User: The target is glutaredoxin: MPPESILPELTFYSRPGCHLCEQAQAHLLALDYRFTEVDITGDAELERLYGHDIPVLAAGNRVLIKGVFGKGRLSTLKLLLVREARERQSG
The starting nanobody, numbered sequentially along its chain, is: QVQLQESGGGLVQPGGSLRLSCAASGTSFFIYRMGWYRQAPGKERELVASIDFDGSPSYAESVEGRFTISRDNVKNTLYLQMNSLKPEDTAMYYCRDISTDSWGQGTQVTVSS

Predicted starting complex, target first:
């Protein structure tokens, strides 16, 4: 498994009081995802982009997963991110 | 940057079937949510079906039970199997990488008696 430093920077968009967001965060942590959490509340651009989709995990402007962050889905996603990162390193 | 190319459209009689394909190139197909959209003359483009990286599909009510979306992550190809076609399914059909908002050029589906 490559070091976490080759994976893209991930942003977790959330809102306080969101039960799906709490579950998503717990699952991200359990699977050793590294991410920056951003509260979208009161930010007009973030509300426009993600307000109907929360929670959202993104790499830059690429939405990777939204809504229900099941552990199986997150495990699959991490493997795909590692594969993408390895392919990027190989050129 | 992902590049998308649709194929498989054509003229078919009501009740017939078509299978659309979308070949994707680039790295984003491995991870991303993909979809089929359609646009009939004089109408707005609408989502027909979408599919997540793990194969989980979603369908518009108007096509549920008749259309099946699928993907092959090895071939980087998205499919739409369209059965029991109706004249109201006539439209230009577009493949989209929803994650990057990238679109194909479209393939015409015409359902006419």
């Amino acid at each position: 498994m490559p070091p976490e430093s080759i994976l893209p920077e991930l942003t977790f968009y959330s809102r306080p009081g969101c039960h799906l967001c709490e579950q998503a965060q717990a699952h991200l942590l359990a699977l050793d995802y590294r991410f920056t959490e951003v509260d979208i509340t009161g930010d007009a651009e973030l509300e426009r982009l993600y307000g109907h989709d929360i929670p959202v995990l993104a790499a830059g402007n690429r939405v990777l997963i939204k809504g229900v962050f099941g552990k199986g889905r997150l495990s699959t996603l991490k493997l795909l991110l590692v594969r993408e990162a390895r392919e990027r390193q190989s050129g | 940057q992902v590049q998308l190319q649709e194929s498989g459209g054509g003229l078919v009689q009501p009740g017939g079937s078509l299978r659309l394909s979308c070949a994707a190139s680039g790295t984003s197909f491995f991870i991303y949510r993909m979809g089929w959209y359609r646009q009939a003359p004089g109408k707005e483009r609408e989502l027909v079906a979408s599919i997540d990286f793990d194969g989980s599909p979603s369908y518009a009510e108007s096509v549920e039970g008749r259309f099946t979306i699928s993907r092959d992550n090895v071939k980087n190809t998205l499919y739409l199997q369209m059965n029991s076609l109706k004249p109201e399914d006539t439209a230009m059909y577009y493949c989209r990488d929803i994650s990057t908002d990238s679109w194909g050029q479209g393939t015409q589906v015409t359902v006419s008696s």
All structures and binding changes here are computed predictions, not observations.

Is the nanobody with I31->L, Y32->A, D54->W and S99->V predicted to be the better binder?

Model: No, predicted worse. These substitutions span all three binding loops, but neither this mutant nor the starting design can be placed reliably on the target, so contacts offer no explanation. The starting design remains the current lead.

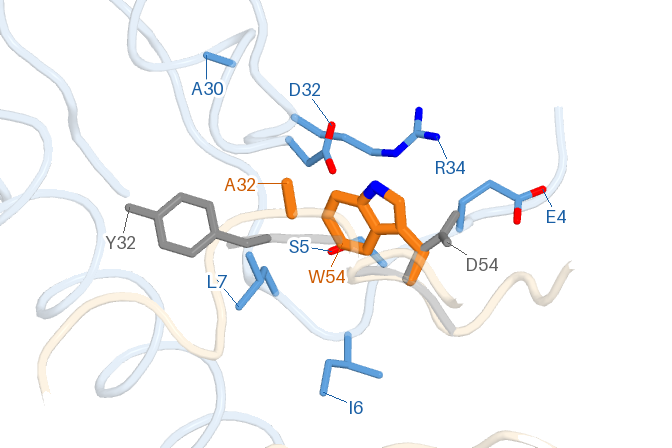
D54->W and Y32->A near target I6, L7, D32 and R34, with the old binder laid onto the new pose, old side chains gray, new ones orange and target residues blue. Dashes in these pictures mark polar contacts in a single prediction; the description keeps to bonds found in a majority of the models.

User: Say whether S99->L hurts or helps binding.

Model: It is predicted to hurt. A small hydroxyl side chain in CDR3 becomes larger and hydrophobic, but with no dependable pose for either version, the cause is unclear.

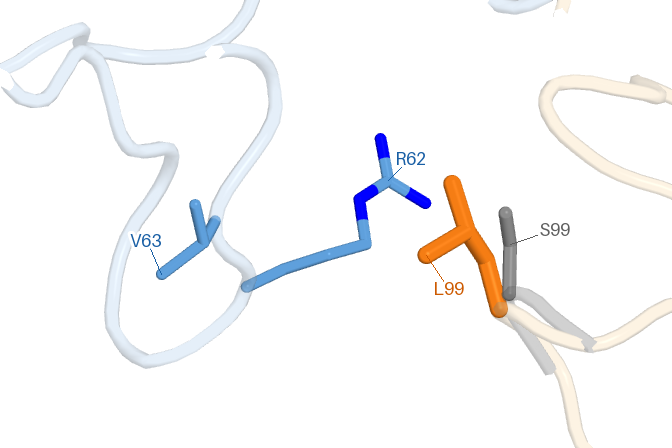
S99->L near target R62 and V63, with the old binder laid onto the new pose.

User: Give a verdict on F30->S, Y32->N, D52->R and S99->Y: tighter, looser, or the same?

Model: Looser, by prediction. CDR1 loses two aromatic rings, a CDR2 charge reverses and CDR3 gains a ring. The binder's placement stays uncertain, and no single substitution can be blamed.

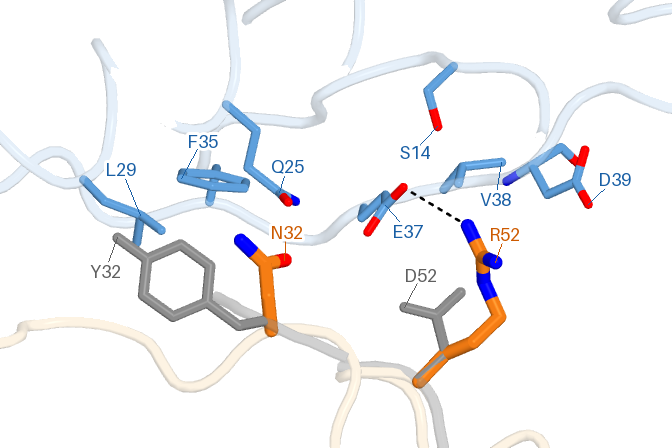
Y32->N and D52->R near target Q25, F35, E37 and D39, with the old binder laid onto the new pose.

User: Does I31->N strengthen or weaken the complex?

Model: It weakens the modelled complex. A hydrophobic CDR1 residue becomes a polar amide, again without trustworthy contacts to explain the result.

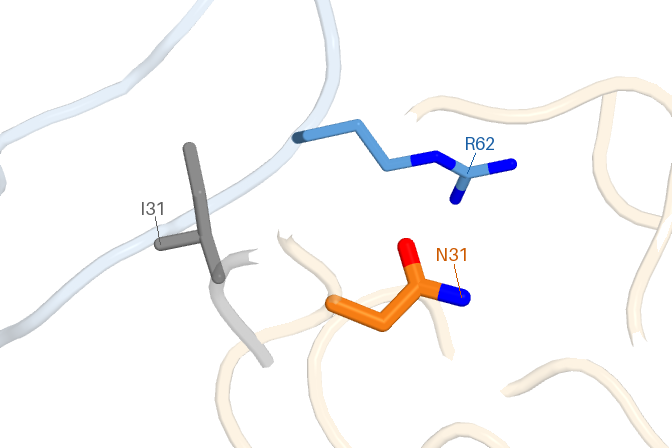
I31->N near target R62, with the old binder laid onto the new pose.

User: Should S28->T be considered a downgrade from the current lead?

Model: No, a predicted upgrade, and it becomes the current lead. The binder now adopts a credible pose, with T28 in CDR1 grazing target E84 and R88. Threonine keeps the hydroxyl and adds a methyl that might restrain the loop, but such faint contacts hardly explain the gain.

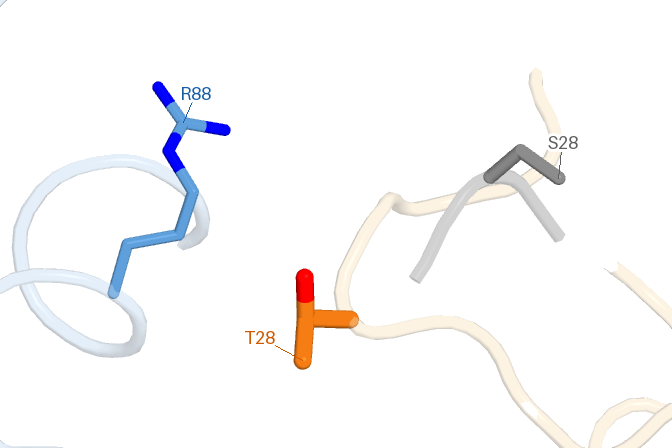
S28->T near target R88, with the old binder laid onto the new pose.

User: How should the mutant with F29->Y and R33->I rank against the current lead?

Model: Above it in predicted binding, so both CDR1 substitutions are kept. Binder Y29 rests against target R62, E84 and R88, as the phenylalanine does. Binder R33 holds a positive charge beside target K66, whereas I33 packs against target L64 and K66. Binder T28 also gains a hydrogen bond to target R88. Trading repulsion for packing plausibly helps, though neither substitution is tested alone.

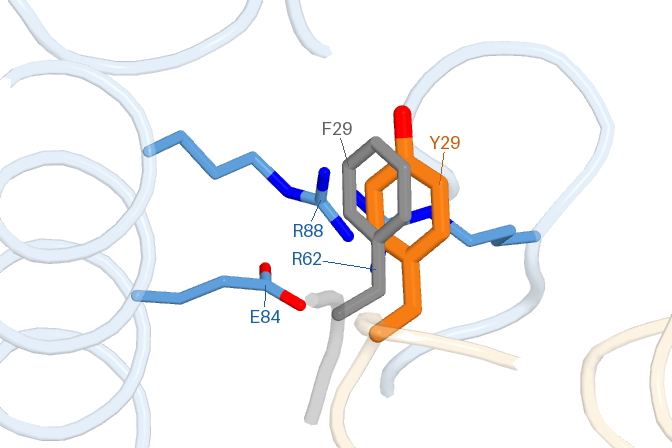
F29->Y beside target R62, E84 and R88.

User: Is the mutant with F30->V and F53->Y predicted to be the better binder?

Model: No, predicted far worse. In the current lead, F30 in CDR1 lies against target L80, and its backbone hydrogen-bonds to target E84. Binder F53 in CDR2 nestles among target I65, R73, T76, L77 and L80. The mutant has no reliable pose. A hydroxyl may suit that largely hydrophobic patch poorly, or the shorter valine may cost packing.

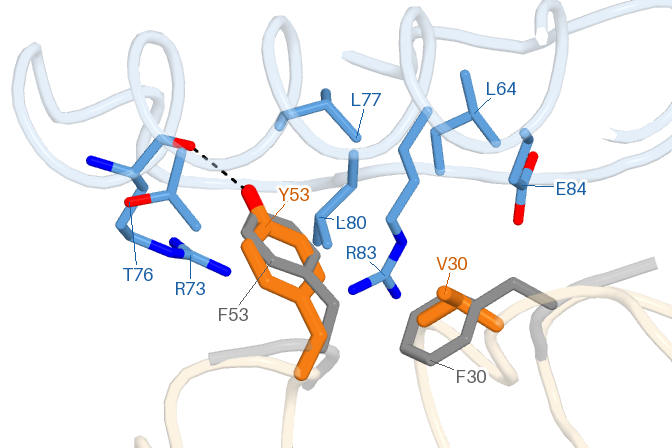
F53->Y and F30->V near target R73, T76, L77, L80 and E84.

User: Say whether I33->M with D54->E hurts or helps.

Model: The pair hurts predicted binding. Binder M33 still touches target K66 but loses L64. In CDR2, D54's salt bridge to target R73 gives way to E54 packing against target R73 and T76 and hydrogen-bonding to the latter. Binder F30 also leaves target L80. The new hydrogen bond apparently fails to repay these losses.

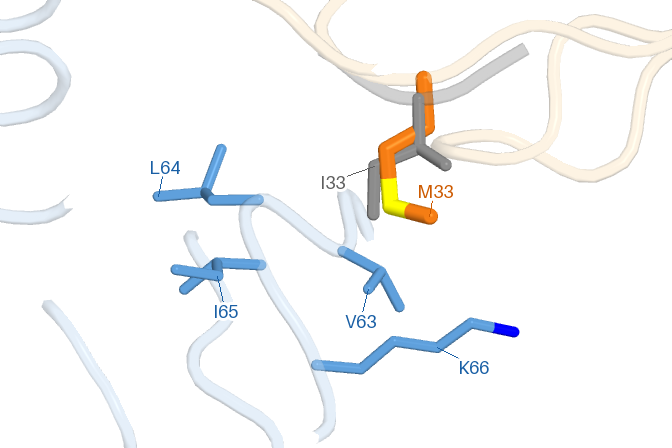
I33->M beside target V63, L64, I65 and K66.

User: What is the verdict on Y32->T, F53->S, S99->Y and T100->R: tighter, looser, or the same?

Model: Far looser, as computed. In the current lead, Y32 packs against target L64, L77, L80 and L81 and hydrogen-bonds to E84. Binder S99 bonds to the backbone of target V63 through both its own backbone and its hydroxyl, while binder T100 leans on target R62.

The mutant removes the rings at binder 32 and 53, adds bulk beside the target strand and puts a positive charge near target R62. Any of these could explain why it no longer docks convincingly.

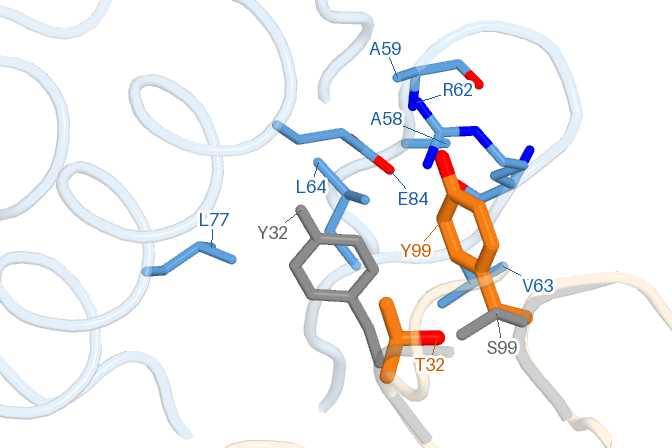
S99->Y and Y32->T near target R62, V63, L64, L77 and E84, with the mutant laid onto the earlier pose.

User: Does S58->N strengthen or weaken the complex?

Model: It is predicted to strengthen it, and joins the current lead. Neither serine nor asparagine at this CDR2 position touches the target consistently, so contacts do not explain the gain.

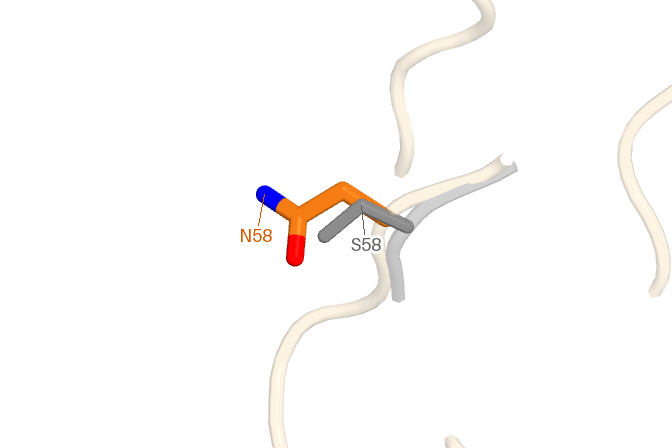
S58->N, with no target residue close enough to be drawn.

User: Is the mutant with T28->S, Y29->S, I33->E and T100->G a downgrade?

Model: Yes, a large predicted downgrade. Binder S29 hydrogen-bonds to target E84 but gives up the ring's packing against R62, E84 and R88. Binder E33 forms a salt bridge with target K66 in place of packing along V63, L64 and K66. Binder G100 only brushes target R62, where threonine packs.

Binder position 28 goes from no lasting contact to grazing target E87, and the backbone of binder F30 gains a hydrogen bond to target R62. Together, the new polar contacts seem a poor exchange for the lost packing.

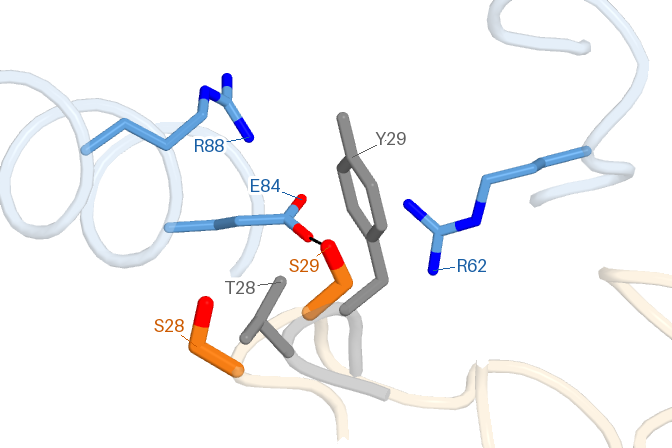
Y29->S and T28->S beside target R62, E84 and R88.

User: Where does the mutant with F30->Y, F53->Y, I98->V and S99->L rank against the current lead?

Model: Far below it in predicted binding. Hydroxyls are added to two rings that touch target L80, binder I98 is shortened where it skims target K66, and binder S99 loses the hydroxyl that bonds to target V63. No dependable pose remains. F53->Y again accompanies a large drop, which is suggestive but does not isolate it.

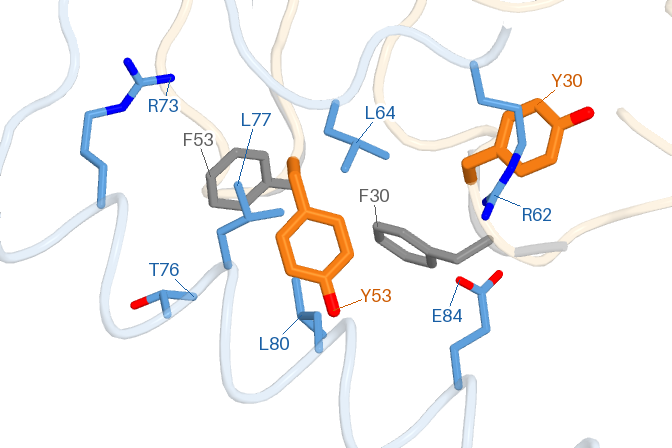
F53->Y and F30->Y near target R73, L77, L80 and E84, with the mutant laid onto the earlier pose.

User: Is the mutant with D54->E and T100->E predicted to bind better?

Model: No, predicted far worse. The current lead's D54 pairs with target R73 and its T100 rests on target R62, while the mutant's placement is uncertain. Glutamate looks attractive beside either arginine, so reach and shape may matter more than charge alone. Both mutants carrying D54->E fare worse, though each has another substitution.

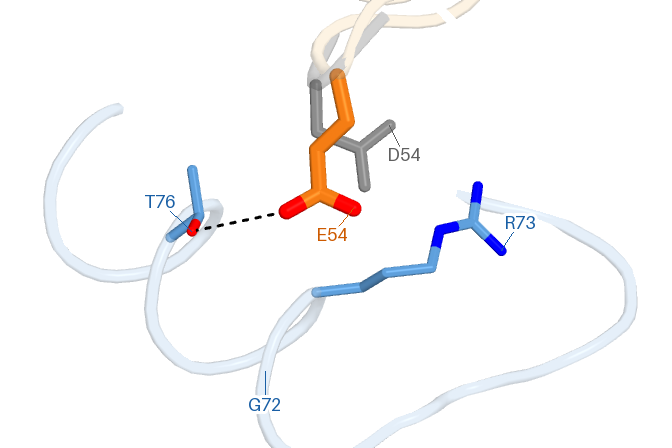
D54->E near target G72, R73 and T76.

User: Say whether T28->S, M34->L, G55->D and D101->N together hurt or help.

Model: They help predicted binding, and all four enter the current lead. The restored S28 hydrogen-bonds to target R88, whereas T28 in the preceding design holds no lasting contact. Binder positions 34, 55 and 101, one in each loop, have no consistent target partner before or after, and binder I33 loses its packing with target K66. The hydrogen bond may contribute, but the credit belongs to the group.

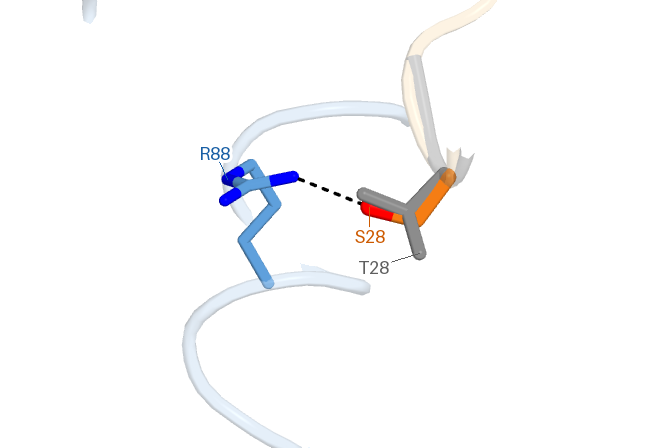
T28->S beside target R88.

User: Give a verdict on Y29->S, L34->M, N58->S and N101->D: tighter, looser, or the same?

Model: Far looser, by prediction. Binder S29 only skims target R62 and E84 and no longer reaches R88. Hydrogen bonds from binder S28 to target R88 and from the binder's F30 backbone to target E84 disappear. That backbone bonds to target R62 instead, which binder Y32 now also touches, suggesting that CDR1 shifts. The other three substitutions restore starting residues that lack regular target contact.

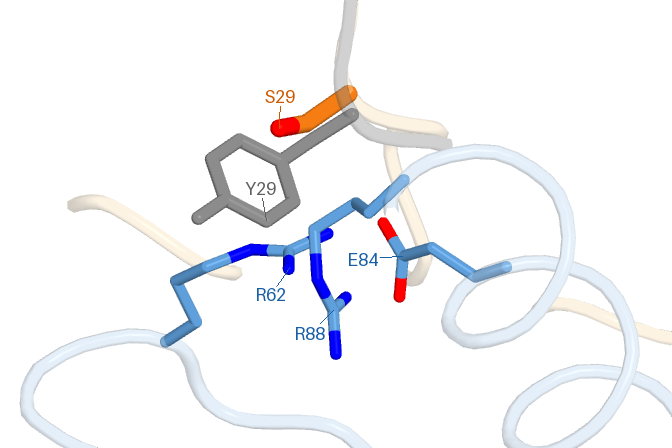
Y29->S beside target R62, E84 and R88.

User: Does F53->W strengthen or weaken the complex?

Model: It greatly weakens the predicted complex. Binder W53 keeps contact with target R73, T76, L77 and L80 and adds a hydrogen bond to the backbone of target L64, but loses target I65. This substitution stands alone, so position 53 is clearly sensitive. The larger ring probably fits the site less well.

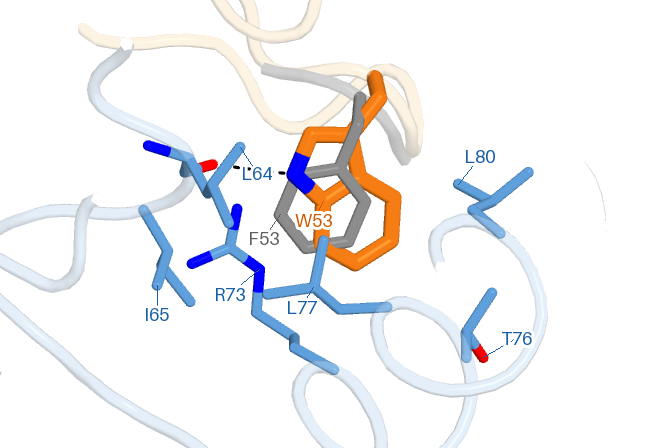
F53->W among target L64, I65, R73, T76, L77 and L80.

User: Should Y29->S alone be considered a downgrade?

Model: Yes, a predicted downgrade. The ring's packing against target R62, E84 and R88 shrinks to light contact with the first two, and binder S28 loses its hydrogen bond to target R88. The ring therefore seems to support its neighbour too. The drop is smaller than when binder 34, 58 and 101 also revert, suggesting that one or more of them matters indirectly.

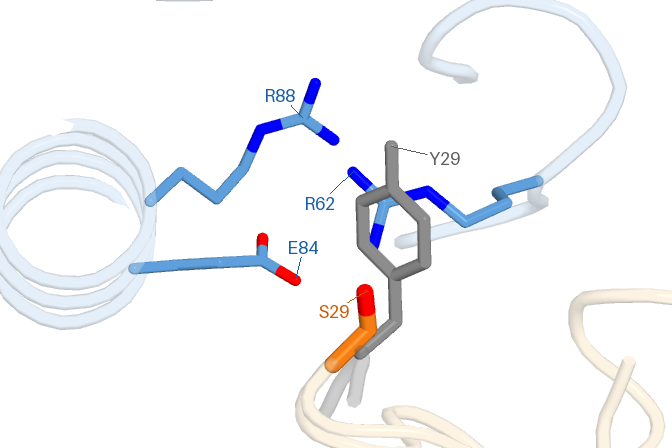
Y29->S as a single substitution beside target R62, E84 and R88.

User: Which design is best overall, and what does this target want from a binder?

Model: The best design carries F29->Y, R33->I, M34->L, G55->D, S58->N and D101->N, with position 28 back to serine. It is predicted to bind far better than the starting design, with moderate confidence in its interface.

Its sequence is: QVQLQESGGGLVQPGGSLRLSCAASGTSYFIYILGWYRQAPGKERELVASIDFDDSPNYAESVEGRFTISRDNVKNTLYLQMNSLKPEDTAMYYCRDISTNSWGQGTQVTVSS

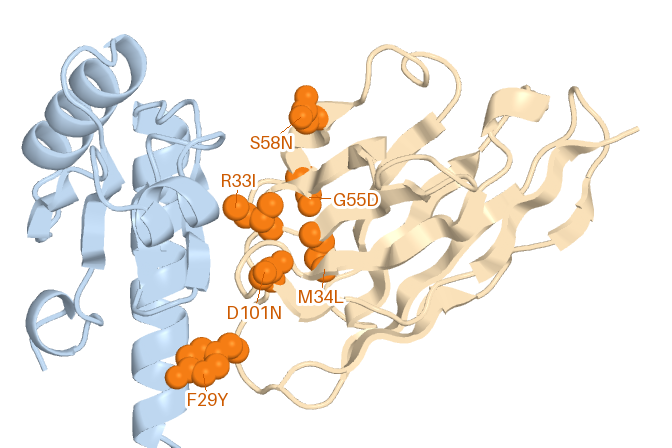
The whole final complex, with the target pale blue, the binder pale orange and side chains that differ from the start as orange spheres.

The predictions favor aromatic packing bordered by well-placed polar contacts. Binder Y32 and F53 cover the hydrophobic patch formed by target strand residues L64 and I65 and helix residues L77, L80 and L81. Position 53 prefers phenylalanine to tryptophan, and tyrosine or serine there appears only in much poorer combinations. Binder 29 wants a ring against target R62, E84 and R88, while isoleucine at binder 33 appears to suit target L64.

Around this core, the favored design pairs the short acids D52 and D54 with target R73. Binder Y32 and the F30 backbone hydrogen-bond to target E84, and binder S28 to target R88. In CDR3, small S99 bonds to the backbone of target V63, and T100 packs against target R62. Binder N58 is worth keeping despite having no clear partner.

The predictions argue against shrinking the ring at binder 29 or enlarging it at 53. Less directly, they disfavor positive charge beside target K66, a longer acid at binder 54, bulk at binder 99, and giving up packing merely to gain a hydrogen bond or salt bridge.